# Fitting a helical minibinder to a response regulator

The site on this target, a response regulator transcription factor from Actinomycetes, posed a problem of mixed chemistry. A largely nonpolar helix, rich in alanine and glycine, lay beside loops and strands bearing acidic groups and a lysine. A binder had to cover the helix closely without stranding polar groups at its edges.

Target sequence: MSENSPIRVMIADDQPMVRAGFEALLAAQADIDVVGTAADGREAIDVALKNRPDIILMDIRMPNLDGLAAMEEIFRAGLDPAPRTIILTTFDADDYVFTALKGGASGFLLKDAEVDELVDAVRKVHRGGALLAPSITRKVIEDFGAFARSQRRTDPALTEAIASLTDREREVARLVAKGLSNAEVGSTMFLAEPTVKTHVSHILQKLGLRDRTQIVVAAYESGLVEIGED

Starting minibinder, 80 residues: SRAVRVLKRAVKGFSPEEKREFLRLFKEFLRRYFEENGLDPEDVDGFDVDDDEFWKLLEQYFTPFMTYLLREFRRLRRRQ

Backbone model:
């Protein structure tokens, strides 16, 4: 139960009924407070800077400035603590899923999700936990894995950065990219969860990455983890 | 309920066209809901988002209506 401050959420979507619907669904939760809404990407930046949400529910396709560009600009603003962005998706926009991950998205939510799924996603991302459900990770890989947006391209800088990881760090990165939580990584590697967190922090530092979701992108782009049936 | 009050406040800020579309979606939802449950549809043509009776009715069907809206959100996005 929320003995603490409620989770501060904002919603960015250009459709008034989507904004109203998500706002009403989240307001039903005692531990969630909707602190702002935005109708386009420019407004989303303004609301995020002013209201300092914990979580941003962000639609990609908005007028004036799309949600990916807005997310990147909000991140560049350097807020502390940084808001975490959950991308609202239908999985029909293949180019946007990988681009959103590369841009720093903390998670994804289907627009037709049940209320419990919406609330669970907000709570999980707020706690810093699992950023991609295994089913979402597999769906992304299956739908786009063979195509040349291309986890197969050689990037010498990324390859060199991956090579700078210790064997422990590479195995942690591999498991994180497969969707395992820190507790699950620890169970698999016989490590205490705080030790896993330290490895993740070192991976982020060595690879110059903003957060845990970016380890997923790096692992697939470098070939550290193979894409499904490629 | 808190959820209905939040929704009502948001709808108050809608343009007249947006209010008409919200009403249309709720009426369409009710017609489908009654048909799917073997019930006779009630006449809902006289409602306005400013009527307290509308919001009492919406509160009664809040959860299935929001489920309907979430599915309509997906459909609306595909068309854009």
């Amino acid at each position: 139960m929320s003995e603490n401050s409620p989770i501060r959420v904002m919603i960015a979507d250009d459709q008034p009924m989507v904004r109203a619907g998500f706002e009403a669904l989240l307001a039903a939760q005692a531990d969630i407070d909707v602190v702002g809404t935005a109708a386009d990407g420019r407004e989303a930046i303004d609301v995020a800077l002013k209201n300092r949400p914990d979580i941003i529910l962000m639609d990609i396709r908005m007028p004036n400035l799309d949600g990916l560009a807005a997310m990147e600009e909000i991140f560049r603003a350097g807020l502390d603590p940084a808001p975490r962005t959950i991308i609202l998706t239908t999985f029909d926009a293949d180019d946007y899923v990988f681009t959103a991950l590369k841009g720093g998205a903390s998670g994804f939510l289907l627009k037709d999700a049940e209320v419990d799924e919406l609330v669970d996603a907000v709570r999980k991302v707020h706690r810093g936990g699992a950023l991609l459900a295994p089913s979402i990770t597999r769906k992304v890989i299956e739908d786009f894995g063979a195509f040349a947006r291309s986890q197969r391209r050689t990037d010498p800088a990324l390859t060199e950065a991956i090579a700078s990881l210790t064997d422990r760090e590479r195995e942690v990165a591999r498991l994180v990219a497969k969707g395992l939580s820190n507790a699950e990584v620890g169970s698999t590697m016989f490590l205490a969860e705080p030790t896993v967190k330290t490895h993740v922090s070192h991976i982020l530092q060595k690879l110059g990455l903003r957060d845990r979701t970016q380890i997923v992108v790096a692992a697939y782009e470098s070939g550290l983890v193979e894409i499904g049936e490629d | 309920s808190r959820a209905v009050r939040v929704l009502k406040r948001a709808v108050k800020g809608f343009s007249p066209e947006e209010k008409r579309e919200f009403l249309r979606l709720f009426k369409e939802f009710l017609r489908r809901y009654f048909e799917e449950n073997g019930l006779d549809p009630e006449d809902v043509d006289g409602f306005d988002v400013d009527d307290d009776e509308f919001w009492k009715l919406l509160e009664q069907y809040f959860t299935p209506f929001m489920t309907y809206l979430l599915r309509e959100f997906r459909r609306l996005r595909r068309r854009q």

All structures and binding outcomes here came from computation, not experiment. Each variant was built on the best design so far, called the template, and compared with it.

## R77->E

The binder's R77, on helix 3, formed salt bridges with target D13, D14 and D59 and rested against Q15. The R77->E variant's computed affinity stayed about level with the template's. The glutamate sat close to those like-charged aspartates, but hydrogen-bonded to target Q15 and paired with K111. With both charges nearby, one set of partners may simply have replaced another. The starting design remained the template.

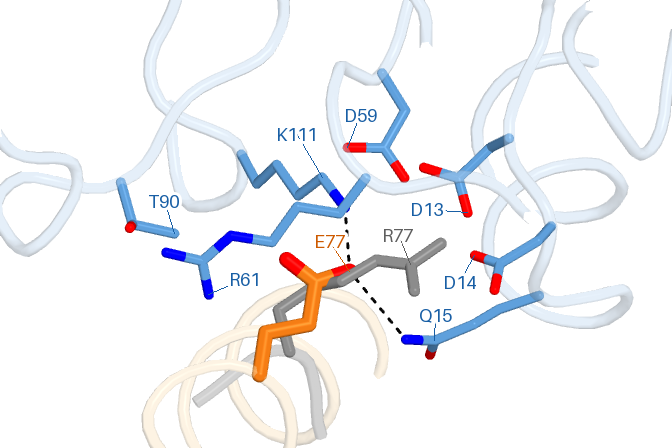
R77->E near target D13, D14, Q15, D59 and K111, with the old side chain gray, the new one orange and target residues blue. Throughout, dashed lines are the polar contacts of just the one model drawn; only those that persist from model to model count as bonds in the text.

## R2->V + F14->V + F73->I

Binder R2 lay against target A27 and hydrogen-bonded to its backbone. The binder's F14 covered target P16, M17 and A20, while its F73 met M17 and V18. Predicted affinity for this variant went down sharply. No reliable pose emerged, so the mutations could not be judged separately, though smaller branched side chains may have covered the surface poorly.

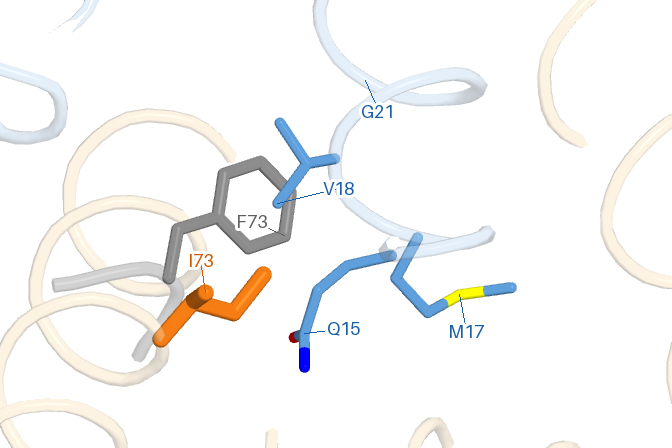
F73->I beside target Q15, M17, V18 and G21.

## R2->F

Here only binder R2, the helix 1 partner of target A27, changed. When binding to the target was modelled for R2->F, the result was a large loss relative to the template. The complex could not be placed with confidence. Phenylalanine lacks arginine's charge and side-chain hydrogen-bond donors, which suggested that this edge needed a polar partner.

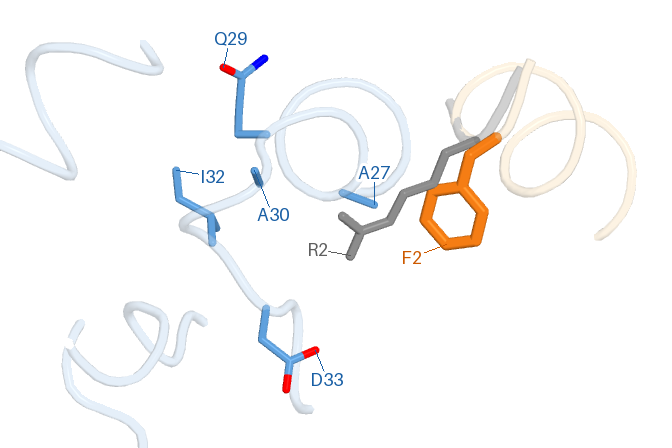
R2->F near target A27, Q29, I32 and D33.

## R2->V + A3->L + F14->L

In the template, binder R2 met target A27, binder A3 touched A28, and binder F14 spanned P16, M17 and A20. On a quick pass, these mutations seemed to hurt predicted binding badly. The model gave no trustworthy arrangement. Losing the arginine was again a suspect, but crowding at position 3 or the missing ring at 14 could also have contributed.

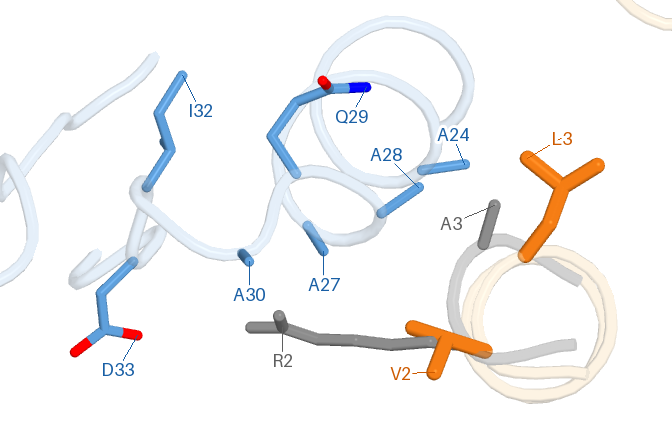
R2->V + A3->L near target A24, A27, A28 and D33.

## L7->G + F62->V + R74->Q

Binder L7 rested on target A20 and A24. On the binder's helix 3, F62 grazed target A24 and R74 brushed T90 and D112. This mutant was expected to bind far less avidly than the template, and its pose was uncertain. Glycine removes a packing surface and tends to destabilize helices, making L7->G a plausible but unisolated cause.

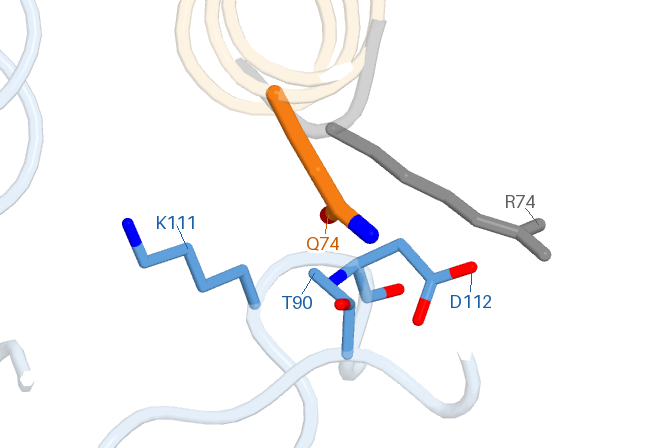
R74->Q beside target T90, K111 and D112.

## V6->A + E18->F + E21->M

Binder V6 contacted target E23, A24 and A27. From helix 2, binder E18 reached target P16 and binder E21 reached M17. Relative to the template, this combination was predicted to bind much worse. With no dependable pose to inspect, the cause stayed open; adding nonpolar groups near P16 and M17 had not been enough in this combination.

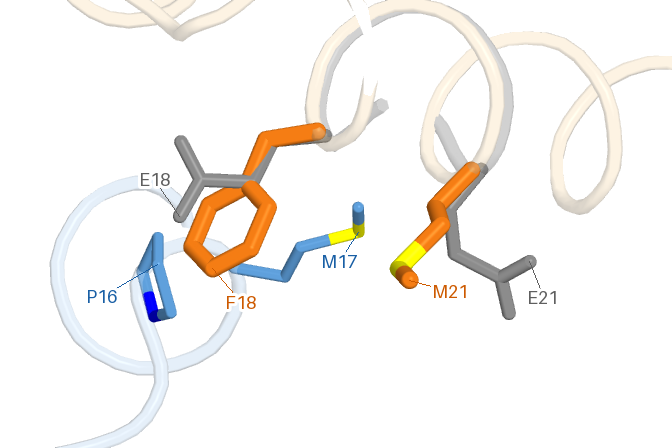
E18->F + E21->M, overlaid on the template's pose, beside target P16 and M17.

## L7->N

Binder L7, lying over target A20 and A24, was now changed alone. The L7->N variant's modelled affinity sank far below the template's, and no convincing complex was obtained. Asparagine is not much smaller than leucine, but alanine methyl groups offer its amide no hydrogen bonds. The likely cost was placing a polar group against a nonpolar patch.

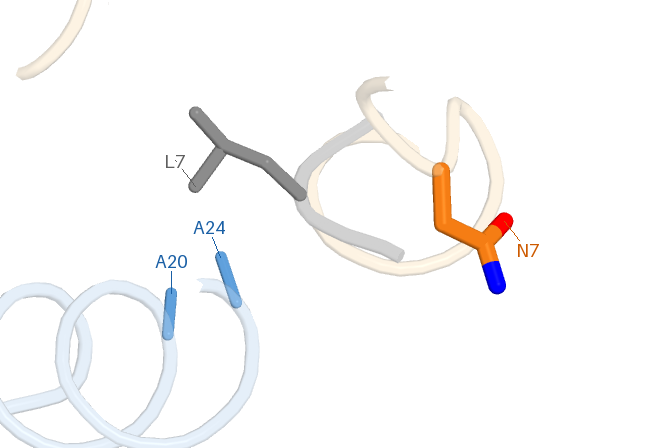
L7->N, overlaid on the template's pose, beside target A20 and A24.

## V6->M

The binder's V6 sat among target E23, A24 and A27. Predicted affinity for V6->M went down. Methionine still touched E23 and A27 but no longer A24. A long, flexible side chain apparently fitted this shallow spot less well than compact valine, and the starting design stayed the template.

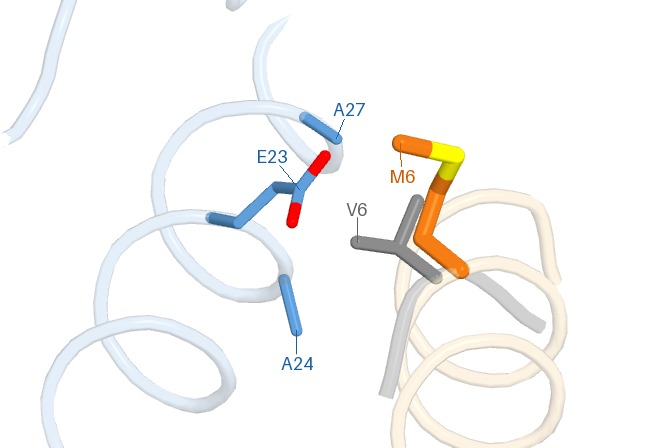
V6->M beside target E23, A24 and A27.

## A10->S + L70->K + F73->Y

Binder A10 touched target A20, binder L70 lay on F22 and L25, and binder F73 on M17 and V18. Modelled binding for this variant showed a loss relative to the template. S10 kept target A20 and hydrogen-bonded to E23, K70 bonded to the backbone of target A113, and Y73 lay on target Q15 and V18. The original contacts of position 70 disappeared, as did those between binder A3 and target A28 and between binder M66 and target G21. The new hydrogen bonds apparently did not repay the lost nonpolar packing.

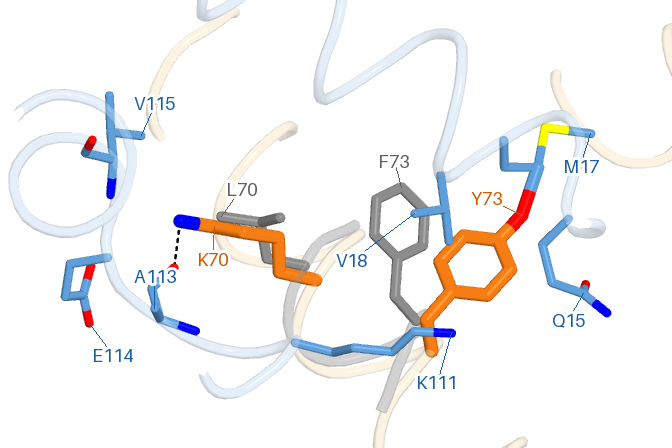
L70->K + F73->Y near target Q15, M17, V18 and A113.

## L69->Y

Binder L69, on helix 3, had no persistent contact with the target. At a first look, L69->Y seemed to help predicted binding. The tyrosine lay over target M17 and G21 and hydrogen-bonded to the M17 backbone. Glycine leaves a helix surface open, so the ring probably filled space that leucine had not reached.

Elsewhere, binder R2 gained a bond to the target Q29 backbone and binder L70 reached G21. Binder V6 left target A24, and binder M66 and L70 left L25. This variant became the template.

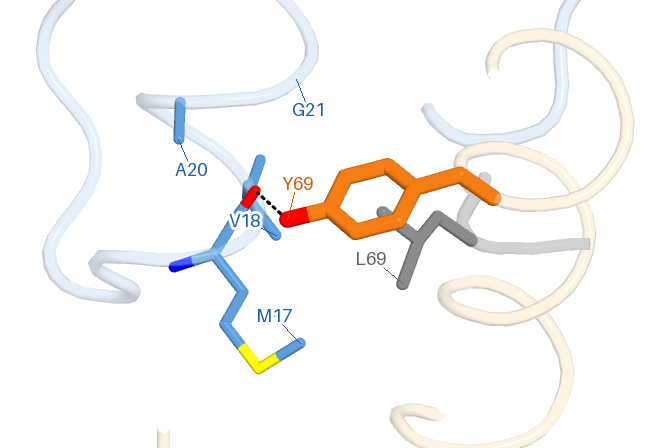
L69->Y beside target M17, V18, A20 and G21.

## E18->K + F62->D + R77->E

Binder E18 touched target P16, and binder F62 now rested on A24. Binder R77 paired with target D13 and D59 and bonded to Q15, but lay against like-charged K111. The mutant was expected to bind much less avidly than the template, and it had no credible pose. Because R77->E alone had been neutral on the earlier template, suspicion fell on the other mutations, particularly the carboxylate introduced near target A24.

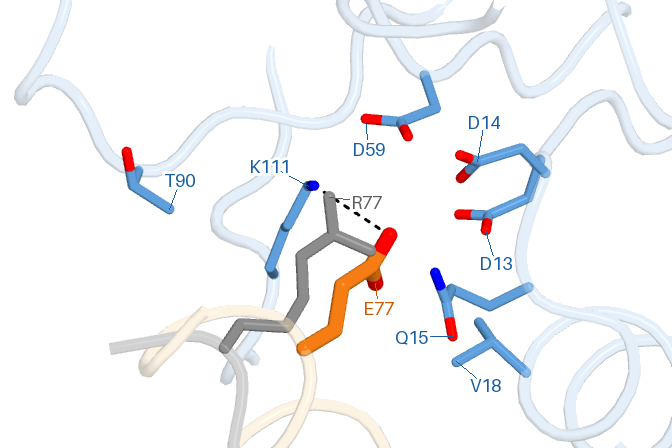
R77->E near target D13, Q15, D59 and K111.

## E21->L + T67->N + R77->E

Binder E21 lay on target M17, and binder T67 only skimmed E114 and V115. Binder R77 still sat between the target's aspartates and K111. Relative to the template, this variant was predicted to bind better.

L21 gave target M17 a nonpolar neighbour, while N67 touched target V115 and hydrogen-bonded to its backbone. E77 kept the bond to target Q15 and formed a salt bridge with K111, though it remained near D13. Binder V6 regained target A24 and binder M66 regained L25, while binder L70 left G21. Each mutation made chemical sense, but none could claim the gain alone. All were carried into the new template.

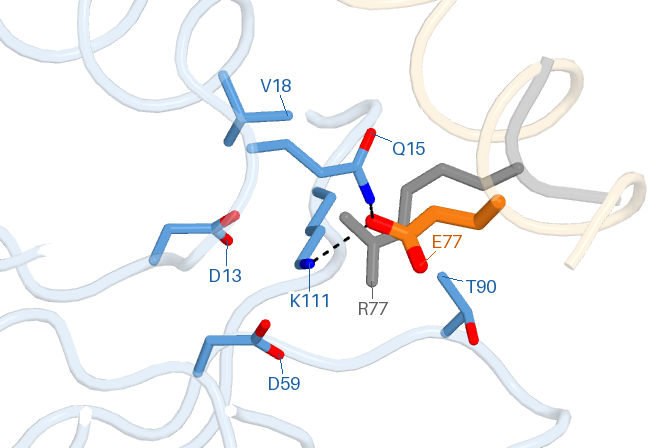
R77->E beside target D13, Q15, T90 and K111.

## M66->L + F73->L + R74->A

Binder M66 contacted target G21 and L25, binder F73 covered M17, V18 and F22, and binder R74 formed a salt bridge with D112. The variant's computed affinity rose above the template's.

L66 settled on target A24 and L25, L73 kept target M17 and V18, and A74 touched target K111 and D112. Binder R71 now lay on target D112 and bonded to its backbone, and binder L70 returned to G21, although binder R2 lost a backbone bond to I32. Trimming these side chains together may have let helix 3 seat more snugly. This became the template.

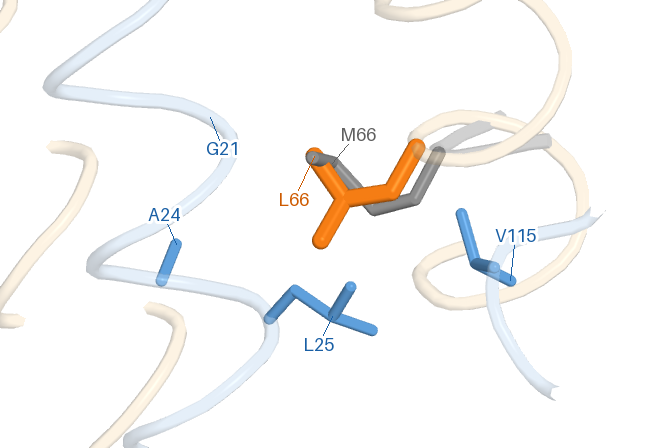
M66->L beside target G21, A24, L25 and V115.

## R71->K

Binder R71 bonded to the backbone of target D112 and paired with E114. Predicted affinity for R71->K stayed about the same. Lysine lost the backbone bond but touched both residues and kept the salt bridge, suggesting that either long, positive side chain would serve. The template kept arginine.

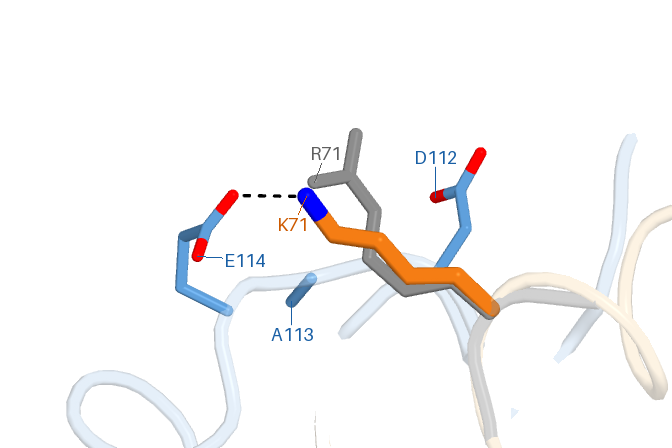
R71->K beside target D112, A113 and E114.

## A3->G + L7->I + F62->Y

Binder A3 touched target A28, binder L7 covered A20 and A24, and binder F62 also met A24. In modelled binding, this variant reached rough parity with the template. I7 preserved leucine's contacts and Y62 added a hydrogen bond to the target A24 backbone. G3 made only glancing contact, and binder V6 lost target A27. Small gains and losses may have cancelled, and the mutations were not kept.

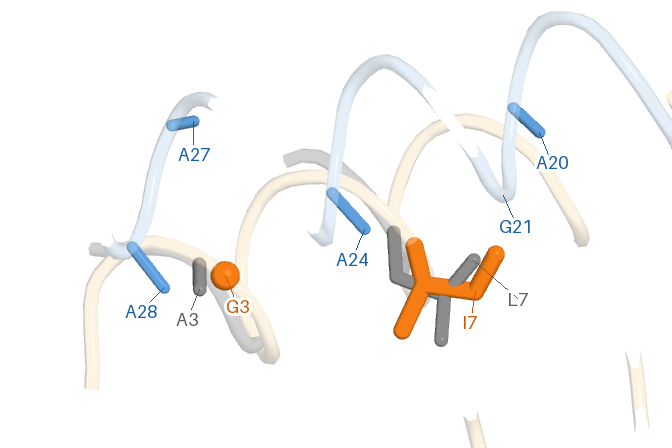
A3->G + L7->I near target A20, A24, A27 and A28.

## L7->H + A10->K + E77->K

Binder L7 and A10 shared target A20, with L7 also on A24. Binder E77 bonded to target Q15, touched T90 and paired with K111, close to D59. On a quick assessment, these mutations seemed to hurt predicted binding severely, leaving the pose unresolved. Polar groups over the target's alanines would fit the earlier L7->N result, but the charge reversal could have shared the blame.

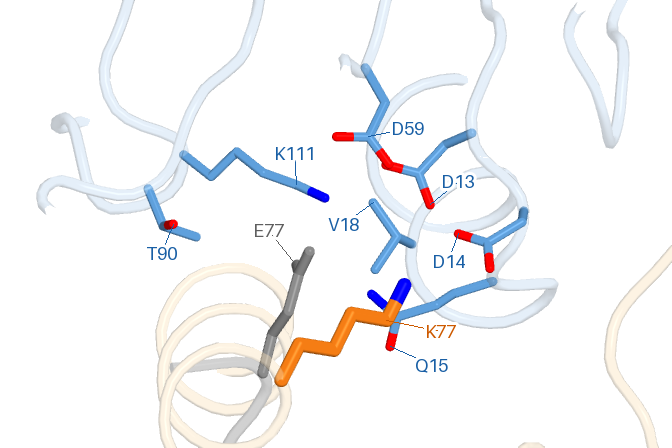
E77->K, overlaid on the template's pose, near target D13, Q15, D59 and K111.

## F14->K + E18->D + R78->I

Binder F14 covered target P16, M17 and A20, and binder E18 touched P16 and M17. Binder R78 lay on target T90 and paired with D112. This mutant was expected to bind far less avidly than the template. K14 lost target A20, D18 lost P16, and I78 kept T90 without the salt bridge. Binder L21 also left target M17, and binder L66 left A24. Thinner nonpolar cover and a lost ion pair probably acted together.

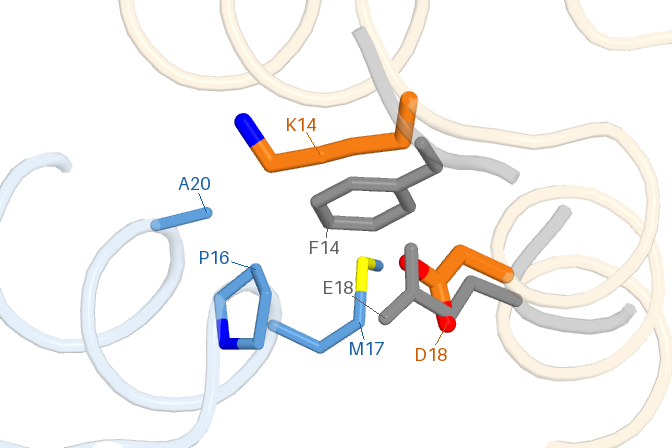
F14->K + E18->D beside target P16, M17 and A20.

## R71->L + L73->F + E77->K

Binder R71 engaged target D112 and E114, binder L73 lay on M17 and V18, and binder E77 engaged Q15, T90 and K111. Relative to the template, this variant was predicted to bind worse. L71 touched only target D112, while F73 matched leucine's contacts. K77 paired with target D59 but sat near like-charged K111 and lost Q15, and binder R78 left target T90. The lost polar interactions were the likeliest explanation, and the template stood.

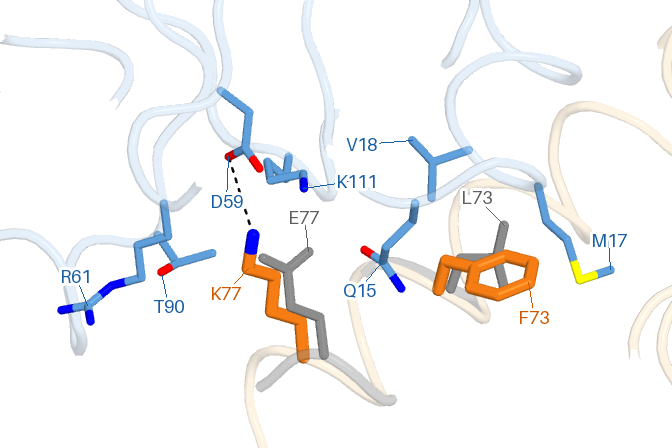
L73->F + E77->K near target M17, V18, D59 and K111.

## The resulting design

The best design overall came from the M66->L + F73->L + R74->A step and also carried L69->Y and E21->L + T67->N + R77->E. It was predicted to bind far better than the start, with a confidently modelled interface.

Final sequence: SRAVRVLKRAVKGFSPEEKRLFLRLFKEFLRRYFEENGLDPEDVDGFDVDDDEFWKLLEQYFTPFLNYYLRELARLERRQ

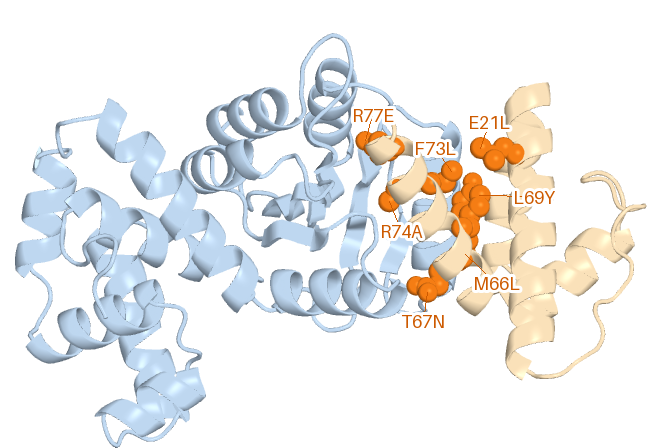
The whole final complex, with the target pale blue, the binder pale orange and side chains that differ from the start as orange spheres.

## What the predictions favored

The predictions favored nonpolar cover along the target helix from P16 to A28. The binder supplied compact V6, leucine or isoleucine at 7, and small A10 over the alanine-rich face, with F14, L21, F22 and L73 around target M17. Binder L66 and L70 covered the stretch from target G21 to L25, beside an aromatic residue at binder position 62. Binder Y69, with its ring over target G21 and its bond to the M17 backbone, gave the only predicted gain traced to a single mutation.

At the edges, the predictions favored polar partners. Binder R2 ended up paired with target D33, and every variant lacking it fared poorly. Binder N67 met the target V115 backbone, arginine or lysine at binder 71 paired with E114, and binder R78 paired with D112, with small A74 nearby. Glutamate at binder 77 suited target Q15 and K111, although alone it was no better than arginine.

The predictions argued against asparagine at binder position 7, methionine at 6 and phenylalanine at 2. Less directly, from combined mutations, they also argued against putting charges at 10, 14, 62 or 70, or exchanging central nonpolar packing for extra hydrogen bonds.